# Side-chain edits in a minibinder against a VOC family protein

The target is a VOC family protein from Alphaproteobacteria.

Target sequence: MALFDVPMNPSSPFADLRGDHSGVRVPDLDAAVEWYTKTLDFRLTATTEAVGLDWVFLSPPNDDSVSIELAAGPGATDRLGGGDLEGSLKVHGWHHFCWRVVNIEATLAELKRRGVKIVAGPLEYAPIKRRGALFADPWGNLFEIIQDV

Starting binder sequence: SKKAARRAYRLMGYLFKNQPPESVSVIAKLMIRVLKKYMPNKKLSDKFAKAFGKIKEEGNAPNLSRREKRRIMRRGRRLHRRVGRRYFRKYLKQ

Modelled complex:
């Protein structure tokens, strides 16, 4: 369902852009693959080696149109301010990635049962007719879940 | 470390058992990385890496049915168990 009544622009030279994935730098590939496959039931869809790093794509259980891309290998340090809502809002840059869900309460209950850190919500965002919540992976990367109201 | 090797080996077993058969080539490639990182016997590691390389290649073949991918995944599971018997005999217990 369209959130706002704003027409698309099919004549743009960017009219073919579609969402595909978000990249996440992780310190331990095995641990991250384990968490995303065991905790979120994500499916392994691709892997490659490039620029001295290992890259792994994982998609949600029932959605082929989107992925998280894990990148692991040497040369990175922990991001400042990650892991909770307050600290994360003090740092510029990508804040979170969002998944749409049908029943946010059921999704939150299952995340909690699996030991996932719930960072915020559920909150109602009345002007955009959505309910949202935030959770974190073990490395403090933030994800939102939203439900259309 | 032996703990890290054991964890990685167990993860690979979980992936071969529980991931969709369409993931078999990805899982085989991850298994090759585990062998290179943790198997101390280079000759045995290379032998198993070659075997998983064949599974990876077969899993990437065009126009495979899901049934064919399941068959390849079952071969991956059997080969993973062989790694455990050959590798973990030296690192079993404690």
């Amino acid at each position: 369902m369209a959130l706002f009544d704003v027409p698309m622009n099919p004549s743009s030279p960017f009219a073919d852009l579609r969402g595909d994935h978000s990249g996440v730098r992780v310190p331990d590939l095995d641990a991250a693959v384990e968490w995303y496959t065991k905790t979120l039931d994500f499916r392994l869809t691709a892997t490659t080696e490039a620029v001295g790093l290992d890259w792994v794509f994982l998609s949600p259980p029932n959605d082929d149109s989107v992925s998280i891309e894990l990148a692991a290998g040497p040369g990175a340090t922990d991001r400042l301010g990650g892991g909770d809502l307050e600290g994360s809002l003090k740092v510029h840059g990508w804040h979170h990635f969002c998944w749409r869900v049908v029943n946010i309460e059921a999704t939150l209950a299952e995340l909690k049962r699996r030991g996932v850190k719930i960072v915020a919500g559920p909150l109602e965002y009345a002007p955009i007719k959505r309910r949202g919540a935030l959770f974190a992976d073990p490395w403090g990367n933030l994800f939102e879940i939203i439900q259309d109201v | 470390s032996k703990k890290a090797a054991r964890r990685a080996y167990r993860l690979m077993g979980y992936l071969f058992k529980n991931q969709p058969p369409e993931s078999v080539s990805v899982i085989a490639k991850l298994m090759i990385r585990v062998l290179k990182k943790y198997m101390p016997n280079k000759k045995l590691s290379d032998k198993f890496a070659k075997a998983f390389g064949k599974i990876k290649e077969e899993g990437n073949a065009p126009n495979l049915s899901r049934r064919e991918k399941r068959r390849i995944m079952r071969r991956g599971r059997r080969l993973h168990r062989r790694v455990g018997r050959r590798y973990f005999r030296k690192y079993l217990k404690q």

All structures and effects on binding described here are computed predictions, and none has been tested by experiment.

## The binder's first two helices

The first mutant of the binder is Ala8→Met/Leu15→Phe/Ser23→Thr/Ile27→Val. In helix 1, Ala8 grazes target Asp30, and Leu15 rests against target Thr37 and Leu44. In helix 2, Ser23 hydrogen-bonds to the backbone of that same leucine, which Ile27 just reaches. With these edits, the binder is predicted to grip the target far worse than the starting design. No reliable bound arrangement emerges, so the loss cannot be traced to any one edit.

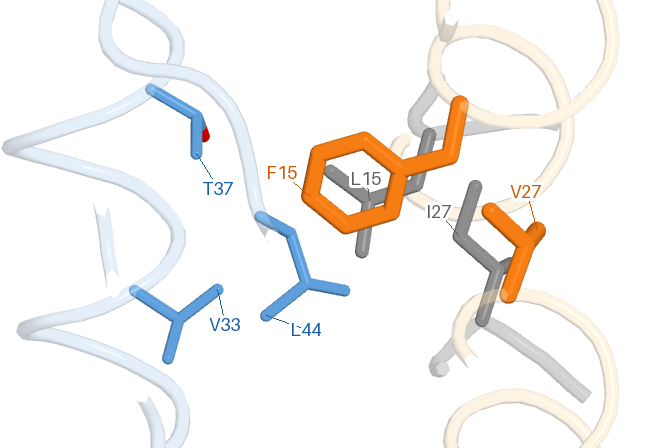
Leu15→Phe and Ile27→Val near target Val33, Thr37 and Leu44, with old side chains in gray, new ones in orange and target residues in blue. Here and below, any dashes link polar atoms that lie close in one sampled model; the text goes by what most predictions agree on, which may be fewer bonds.

Tyr14→Asp/Arg33→Lys alters both helices. Tyr14 lies against target Lys38, while Arg33 hydrogen-bonds to target Thr47 and the Thr48 backbone and forms salt bridges with Glu49 and Asp54. With the pair introduced, predicted affinity falls. The mutant's placement is uncertain, though aspartate plausibly cannot replace the ring's broad contact with the lysine.

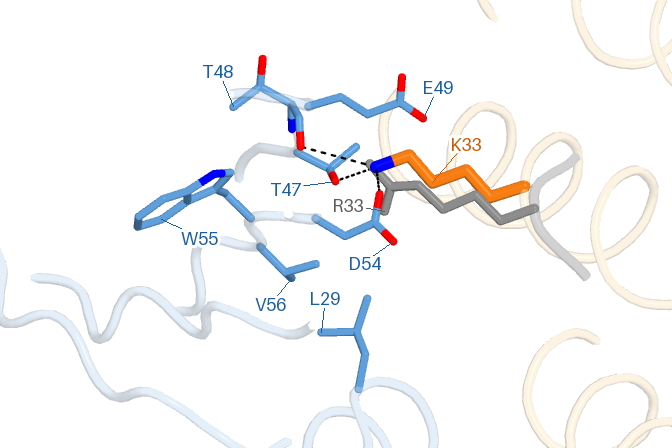
Arg33→Lys beside target Thr47, Thr48, Glu49 and Asp54.

Ala8→Ser/Asn41→Asp combines the alanine near target Asp30 with a loop residue that has no lasting target contact. When these edits are introduced, the modeled complex is about as tight as before. Ser8 gains a hydrogen bond to Asp30, and Asp41 stays out of contact. An exposed hydrogen bond may add little because it replaces bonds to water. The starting design remains the current lead.

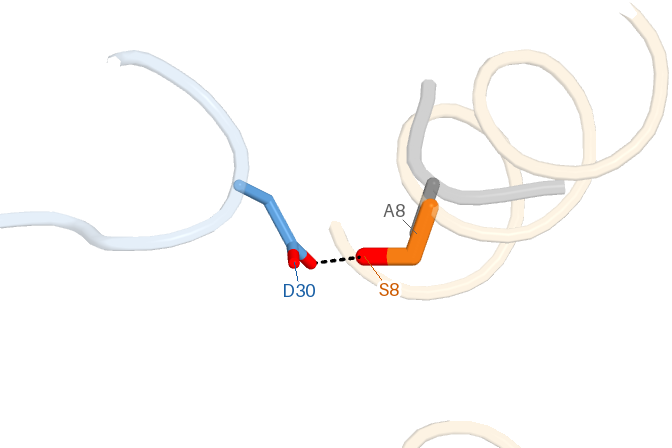
Ala8→Ser next to target Asp30.

Next comes Arg7→His/Val26→Ser/Lys29→Tyr/Arg33→Lys. Arg7 forms a salt bridge with target Glu34, Val26 covers the target strand from Leu44 to Thr47, Lys29 leans on target Thr47, and Arg33 pairs with target Glu49 and Asp54. This mutant is predicted to bind more strongly and becomes the current lead.

His7 lies against Glu34 and hydrogen-bonds to it, Ser26 only skims the strand, and Lys33 keeps both salt bridges. Tyr29 spreads over target Thr47, Thr48 and Asp54, hydrogen-bonding to Asp54 and the Thr48 backbone. Binder Leu30 also gains contact with target Leu29 and Val33, and binder Lys37 pairs with target Asp28. A ring tipped with a hydroxyl seems well suited to this polar strand surface, but the four edits share the credit.

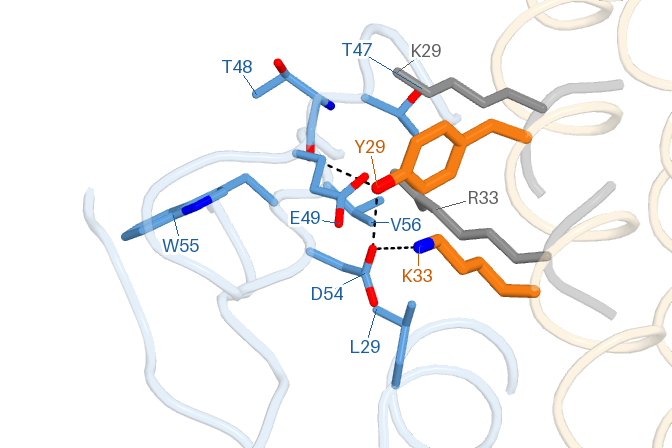
Lys29→Tyr and Arg33→Lys against target Thr47, Thr48, Glu49 and Asp54.

## Helix 1 around target Asp30

Ala8→Glu changes only the alanine that grazes target Asp30. For this mutant, the modeled interface binds far worse. Glu8 presses its negative charge close to the aspartate, and binder His7, Gln19 and Tyr29 each lose some contact. Because neutral serine appears tolerated here, charge repulsion is the likely cause.

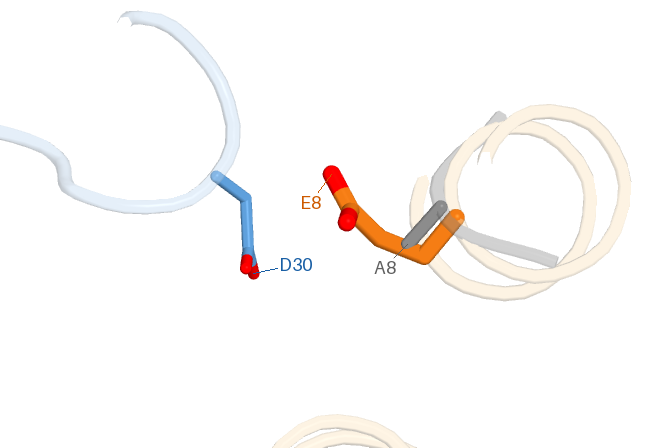
Ala8→Glu beside target Asp30.

Leu11→Asn replaces a leucine that sits against target Asp30 and Glu34. The prediction places this mutant below the current lead. Asn11 retains only the Glu34 contact. Acidic side chains have nonpolar stems, which leucine probably covers better than a polar amide can.

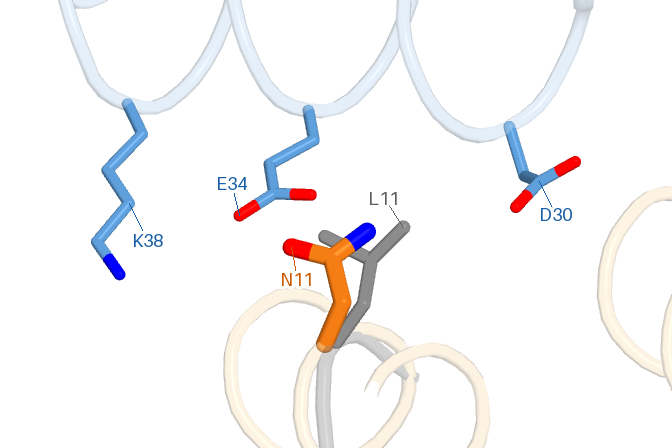
Leu11→Asn among target Asp30, Glu34 and Lys38.

Met12→Tyr edits a residue with no persistent target contact. With it, the binder is expected to grip the target better, and the edit is carried forward. Tyr12 lies against target Asp30 and hydrogen-bonds to it, probably helping by providing both reach and a donor for the carboxylate. Elsewhere, binder Ser26 gains a hydrogen bond to the target Ala46 backbone. Binder Leu15 and Gln19 stop packing against target Leu44, and the salt bridge from binder Lys37 to target Asp28 disappears.

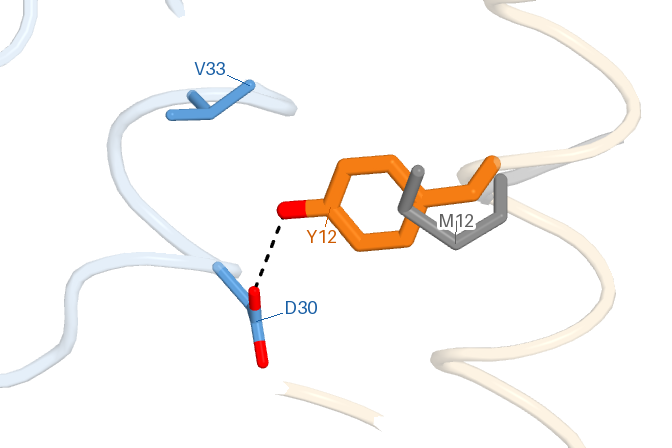
Met12→Tyr near target Asp30 and Val33.

## Contacts with the target's strands and helices

Tyr29→Asn/Leu30→Val shortens two neighbors in helix 2. Tyr29 spans target Thr47 to Glu49 and Asp54, while Leu30 meets a nonpolar patch of target Leu29, Val33 and Leu44. With both edits introduced, computed affinity falls sharply. The model finds no dependable docking position. Shorter side chains may fail to reach either surface, although their separate effects are unknown.

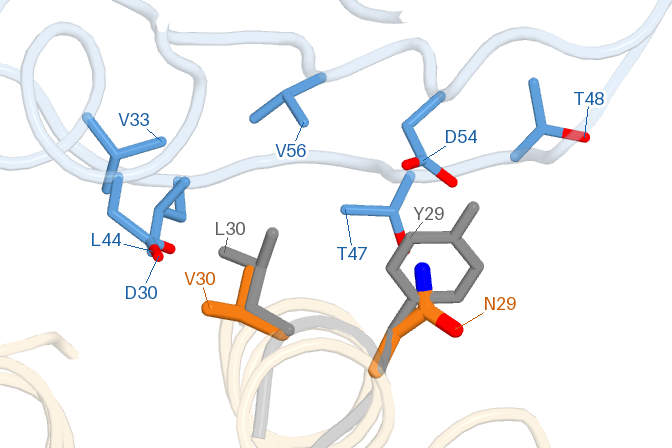
Tyr29→Asn and Leu30→Val, overlaid on the earlier design's pose, with target Val33, Leu44, Thr47, Thr48 and Asp54.

Tyr14→Met removes the ring that lies against target Lys38. When it is introduced, the predicted complex is much weaker. Met14 hardly reaches the lysine, and binder Tyr29 loses target Glu49, although binder Ser26 gains contact with target Thr47. An aromatic face likely suits the lysine's long chain and positive charge, which would also fit the earlier loss with Asp14.

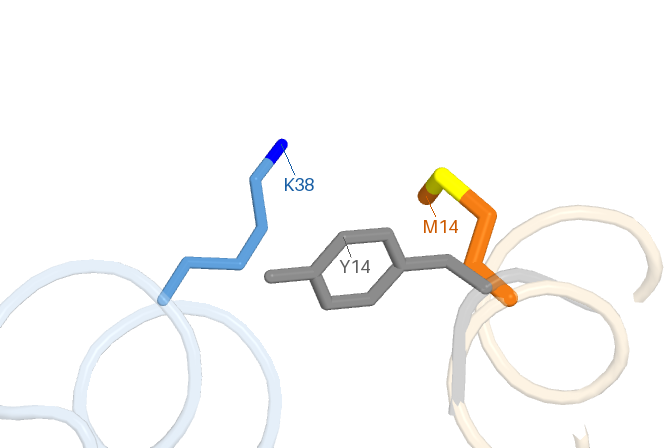
Tyr14→Met beside target Lys38.

Ala8→Val enlarges the side chain at the edge of target Asp30. This mutant is predicted to bind about as strongly as the current lead and is not carried forward. Val8 makes fuller contact with the aspartate to no evident benefit. The position seems to accept small neutral residues without rewarding their extra contacts.

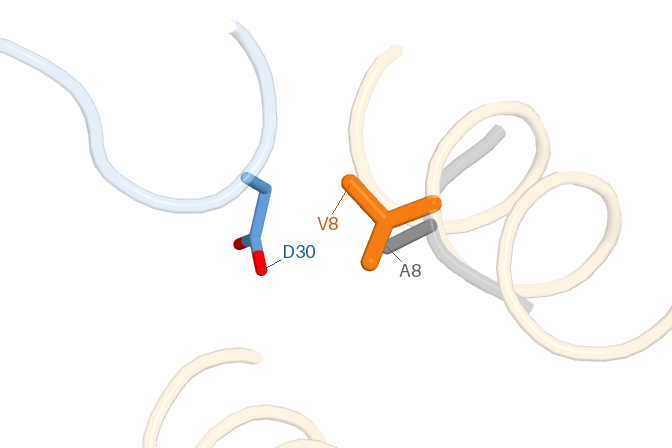
Ala8→Val next to target Asp30.

Ser23→Ala/Leu30→Phe changes the serine that hydrogen-bonds to the target Leu44 backbone and the leucine on the target's nonpolar patch. For this mutant, the interface is computed to bind far worse. Its bound geometry is unresolved. Alanine cannot form the side-chain hydrogen bond and phenylalanine may fit the patch poorly, so either could be responsible.

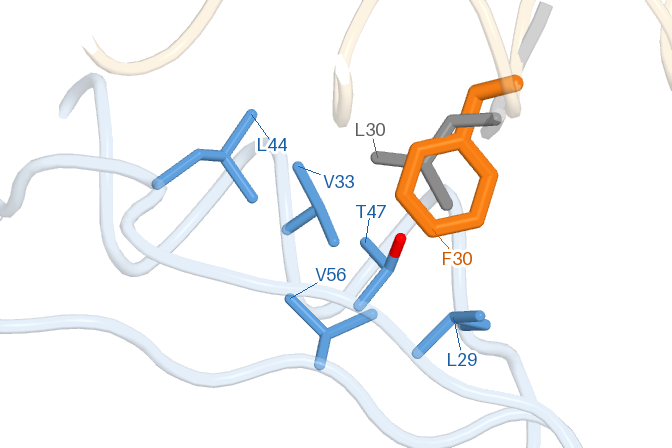
Leu30→Phe among target Leu29, Val33, Leu44, Thr47 and Val56.

Ser26→Leu replaces the serine that hydrogen-bonds to the target Ala46 backbone. Predicted binding puts the mutant far below the current lead, and no trustworthy complex is obtained. Valine occupies this site in the starting design, so crowding of the strand by the longer leucine is a likelier explanation than nonpolar character alone.

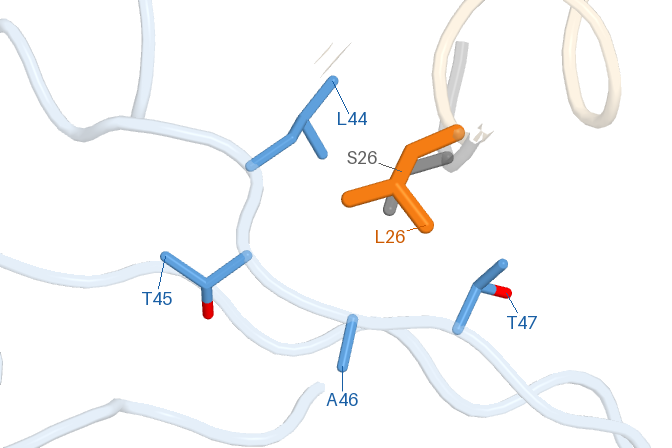
Ser26→Leu facing target Leu44, Thr45, Ala46 and Thr47.

## The periphery and the Leu44 strand

Ala4→Lys/Glu22→Ser edits one residue in each helix, neither in steady contact with the target. With these edits, the binder is predicted to grip better, making this mutant the current lead. The new residues also stay out of contact, but binder Lys37 gains a salt bridge with target Asp30. Direct contacts at the edited sites do not explain the gain. A more positive net charge may suit this acidic face of the target.

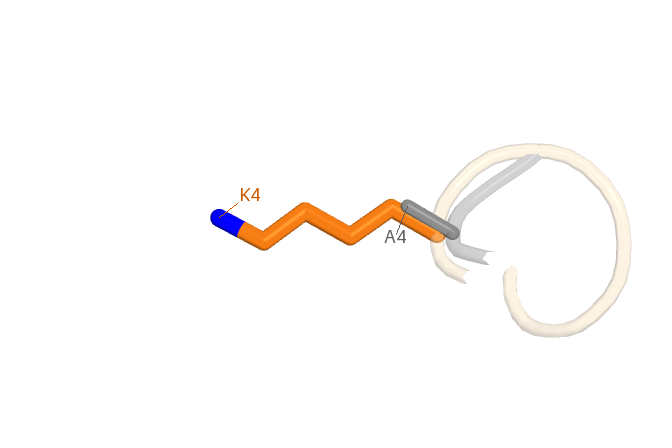
Ala4→Lys, with no target residue close enough to be drawn.

In Tyr12→Ile/Tyr29→Ser/Lys33→Arg/Val34→Ala, the original tyrosines engage target Asp30 and the Thr47–Glu49 strand, respectively. Lys33 pairs with target Glu49 and Asp54, and Val34 brushes target Asp30. With the four edits introduced, predicted affinity falls.

Ile12 and Ala34 make no lasting contact, Ser29 manages only a hydrogen bond to target Thr47, and Arg33 pairs with target Asp30 and Asp54. Binder Leu30 loses target Leu29 and Val33, and binder Lys37 loses its salt bridge. New contacts from binder His7, Leu11 and Ser26 apparently do not compensate. Removal of both rings is a plausible cause, though not an isolated one.

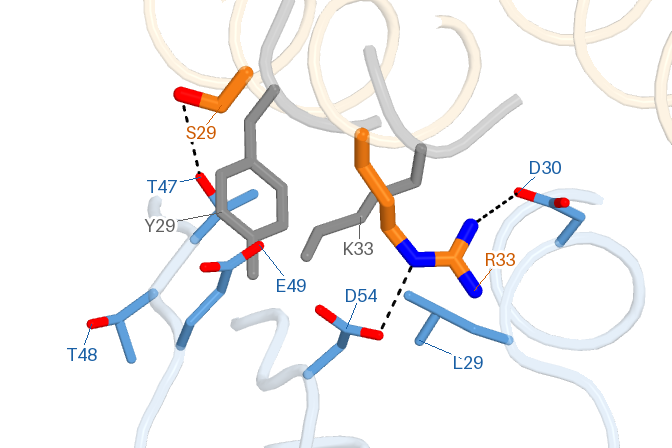
Tyr29→Ser and Lys33→Arg near target Asp30, Thr47, Glu49 and Asp54.

Tyr12→Val/Gln19→Arg/Pro20→Glu/Ser23→Ile centers on the loop between the helices. Gln19 hydrogen-bonds to the backbone of target Phe42 and Leu44, Pro20 rests on target Arg43, Ser23 bonds to the Leu44 backbone, and Tyr12 holds target Asp30. When these edits are introduced, the modeled complex is much weaker.

Val12 and Glu20 lose contact, Arg19 only grazes Arg43 and Leu44, and Ile23 lies against target Leu44 and Thr45 without a hydrogen bond. Binder Ser26 gains strand contacts, but binder Leu15, Tyr29 and Leu30 each lose a partner. The missing backbone hydrogen bonds probably contribute, since they help position the binder along the strand.

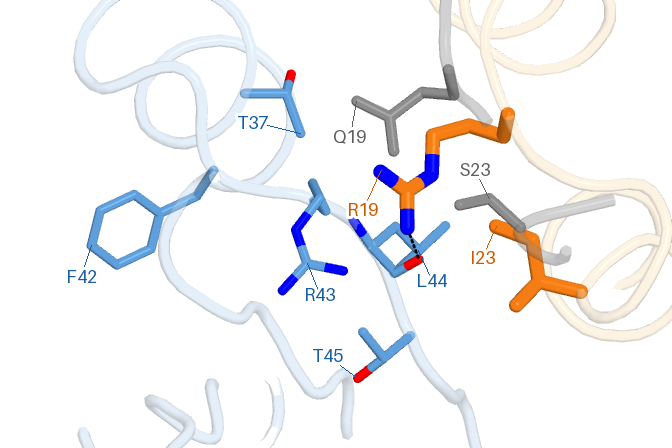
Gln19→Arg and Ser23→Ile along target Phe42, Arg43, Leu44 and Thr45.

Tyr12→Ser/Ile27→Ala shrinks the tyrosine on target Asp30 and the isoleucine that just reaches target Leu44. This mutant is predicted to bind far less strongly than the current lead and has no well-defined placement. Serine is probably too short to stand in for tyrosine, and Ile27 may support the binder's own fold, but the two effects cannot be separated.

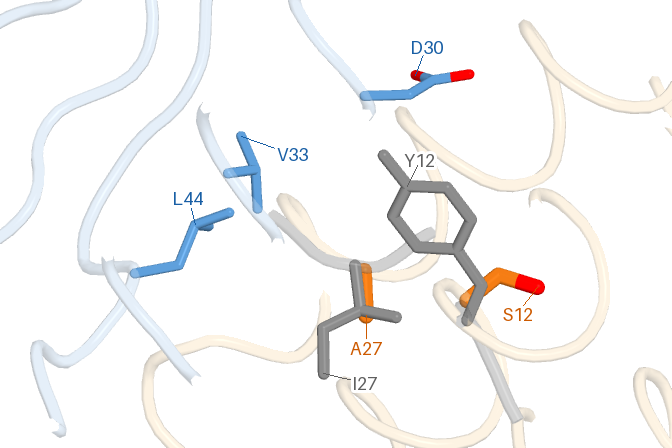
Tyr12→Ser and Ile27→Ala near target Asp30, Val33 and Leu44.

## The resulting interface

The best design carries Ala4→Lys/Arg7→His/Met12→Tyr/Glu22→Ser/Val26→Ser/Lys29→Tyr/Arg33→Lys. It is predicted to bind far better than the starting design, with a confidently modeled interface.

Final binder sequence: SKKKARHAYRLYGYLFKNQPPSSVSSIAYLMIKVLKKYMPNKKLSDKFAKAFGKIKEEGNAPNLSRREKRRIMRRGRRLHRRVGRRYFRKYLKQ

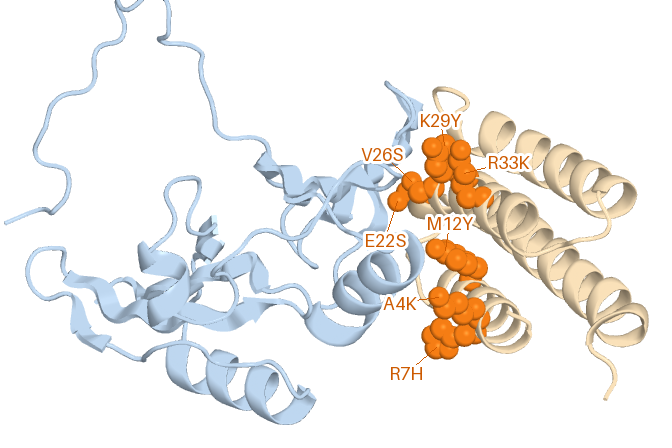
The whole final complex, with the target in pale blue, the binder in pale orange and side chains that differ from the start as orange spheres.

Along the target's helical surface, the predictions favor an aromatic residue at binder position 14 against Lys38, leucine at 11 across Asp30 and Glu34, and tyrosine at 12 bonding to Asp30. Single edits support each of these choices. Binder His7, Leu15 and Lys37 complete this side, meeting target Glu34, Thr37 and Asp30, respectively.

Along the strands, the favored design uses Gln19 and Ser23 to hydrogen-bond to the target backbone, Pro20 against target Arg43, and a small residue at 26. Binder Leu30 covers the nonpolar patch, Tyr29 spans target Thr47–Glu49, and a positive side chain at 33 pairs with target Glu49 and Asp54. Except at position 26, this evidence comes from combined edits and is less certain.

The predictions disfavor negative charge at binder position 8, where small neutral residues suffice, as well as extra bulk at 26, a polar amide at 11, and loss of the tyrosine rings or backbone hydrogen bonds. Added positive charge at the periphery may help.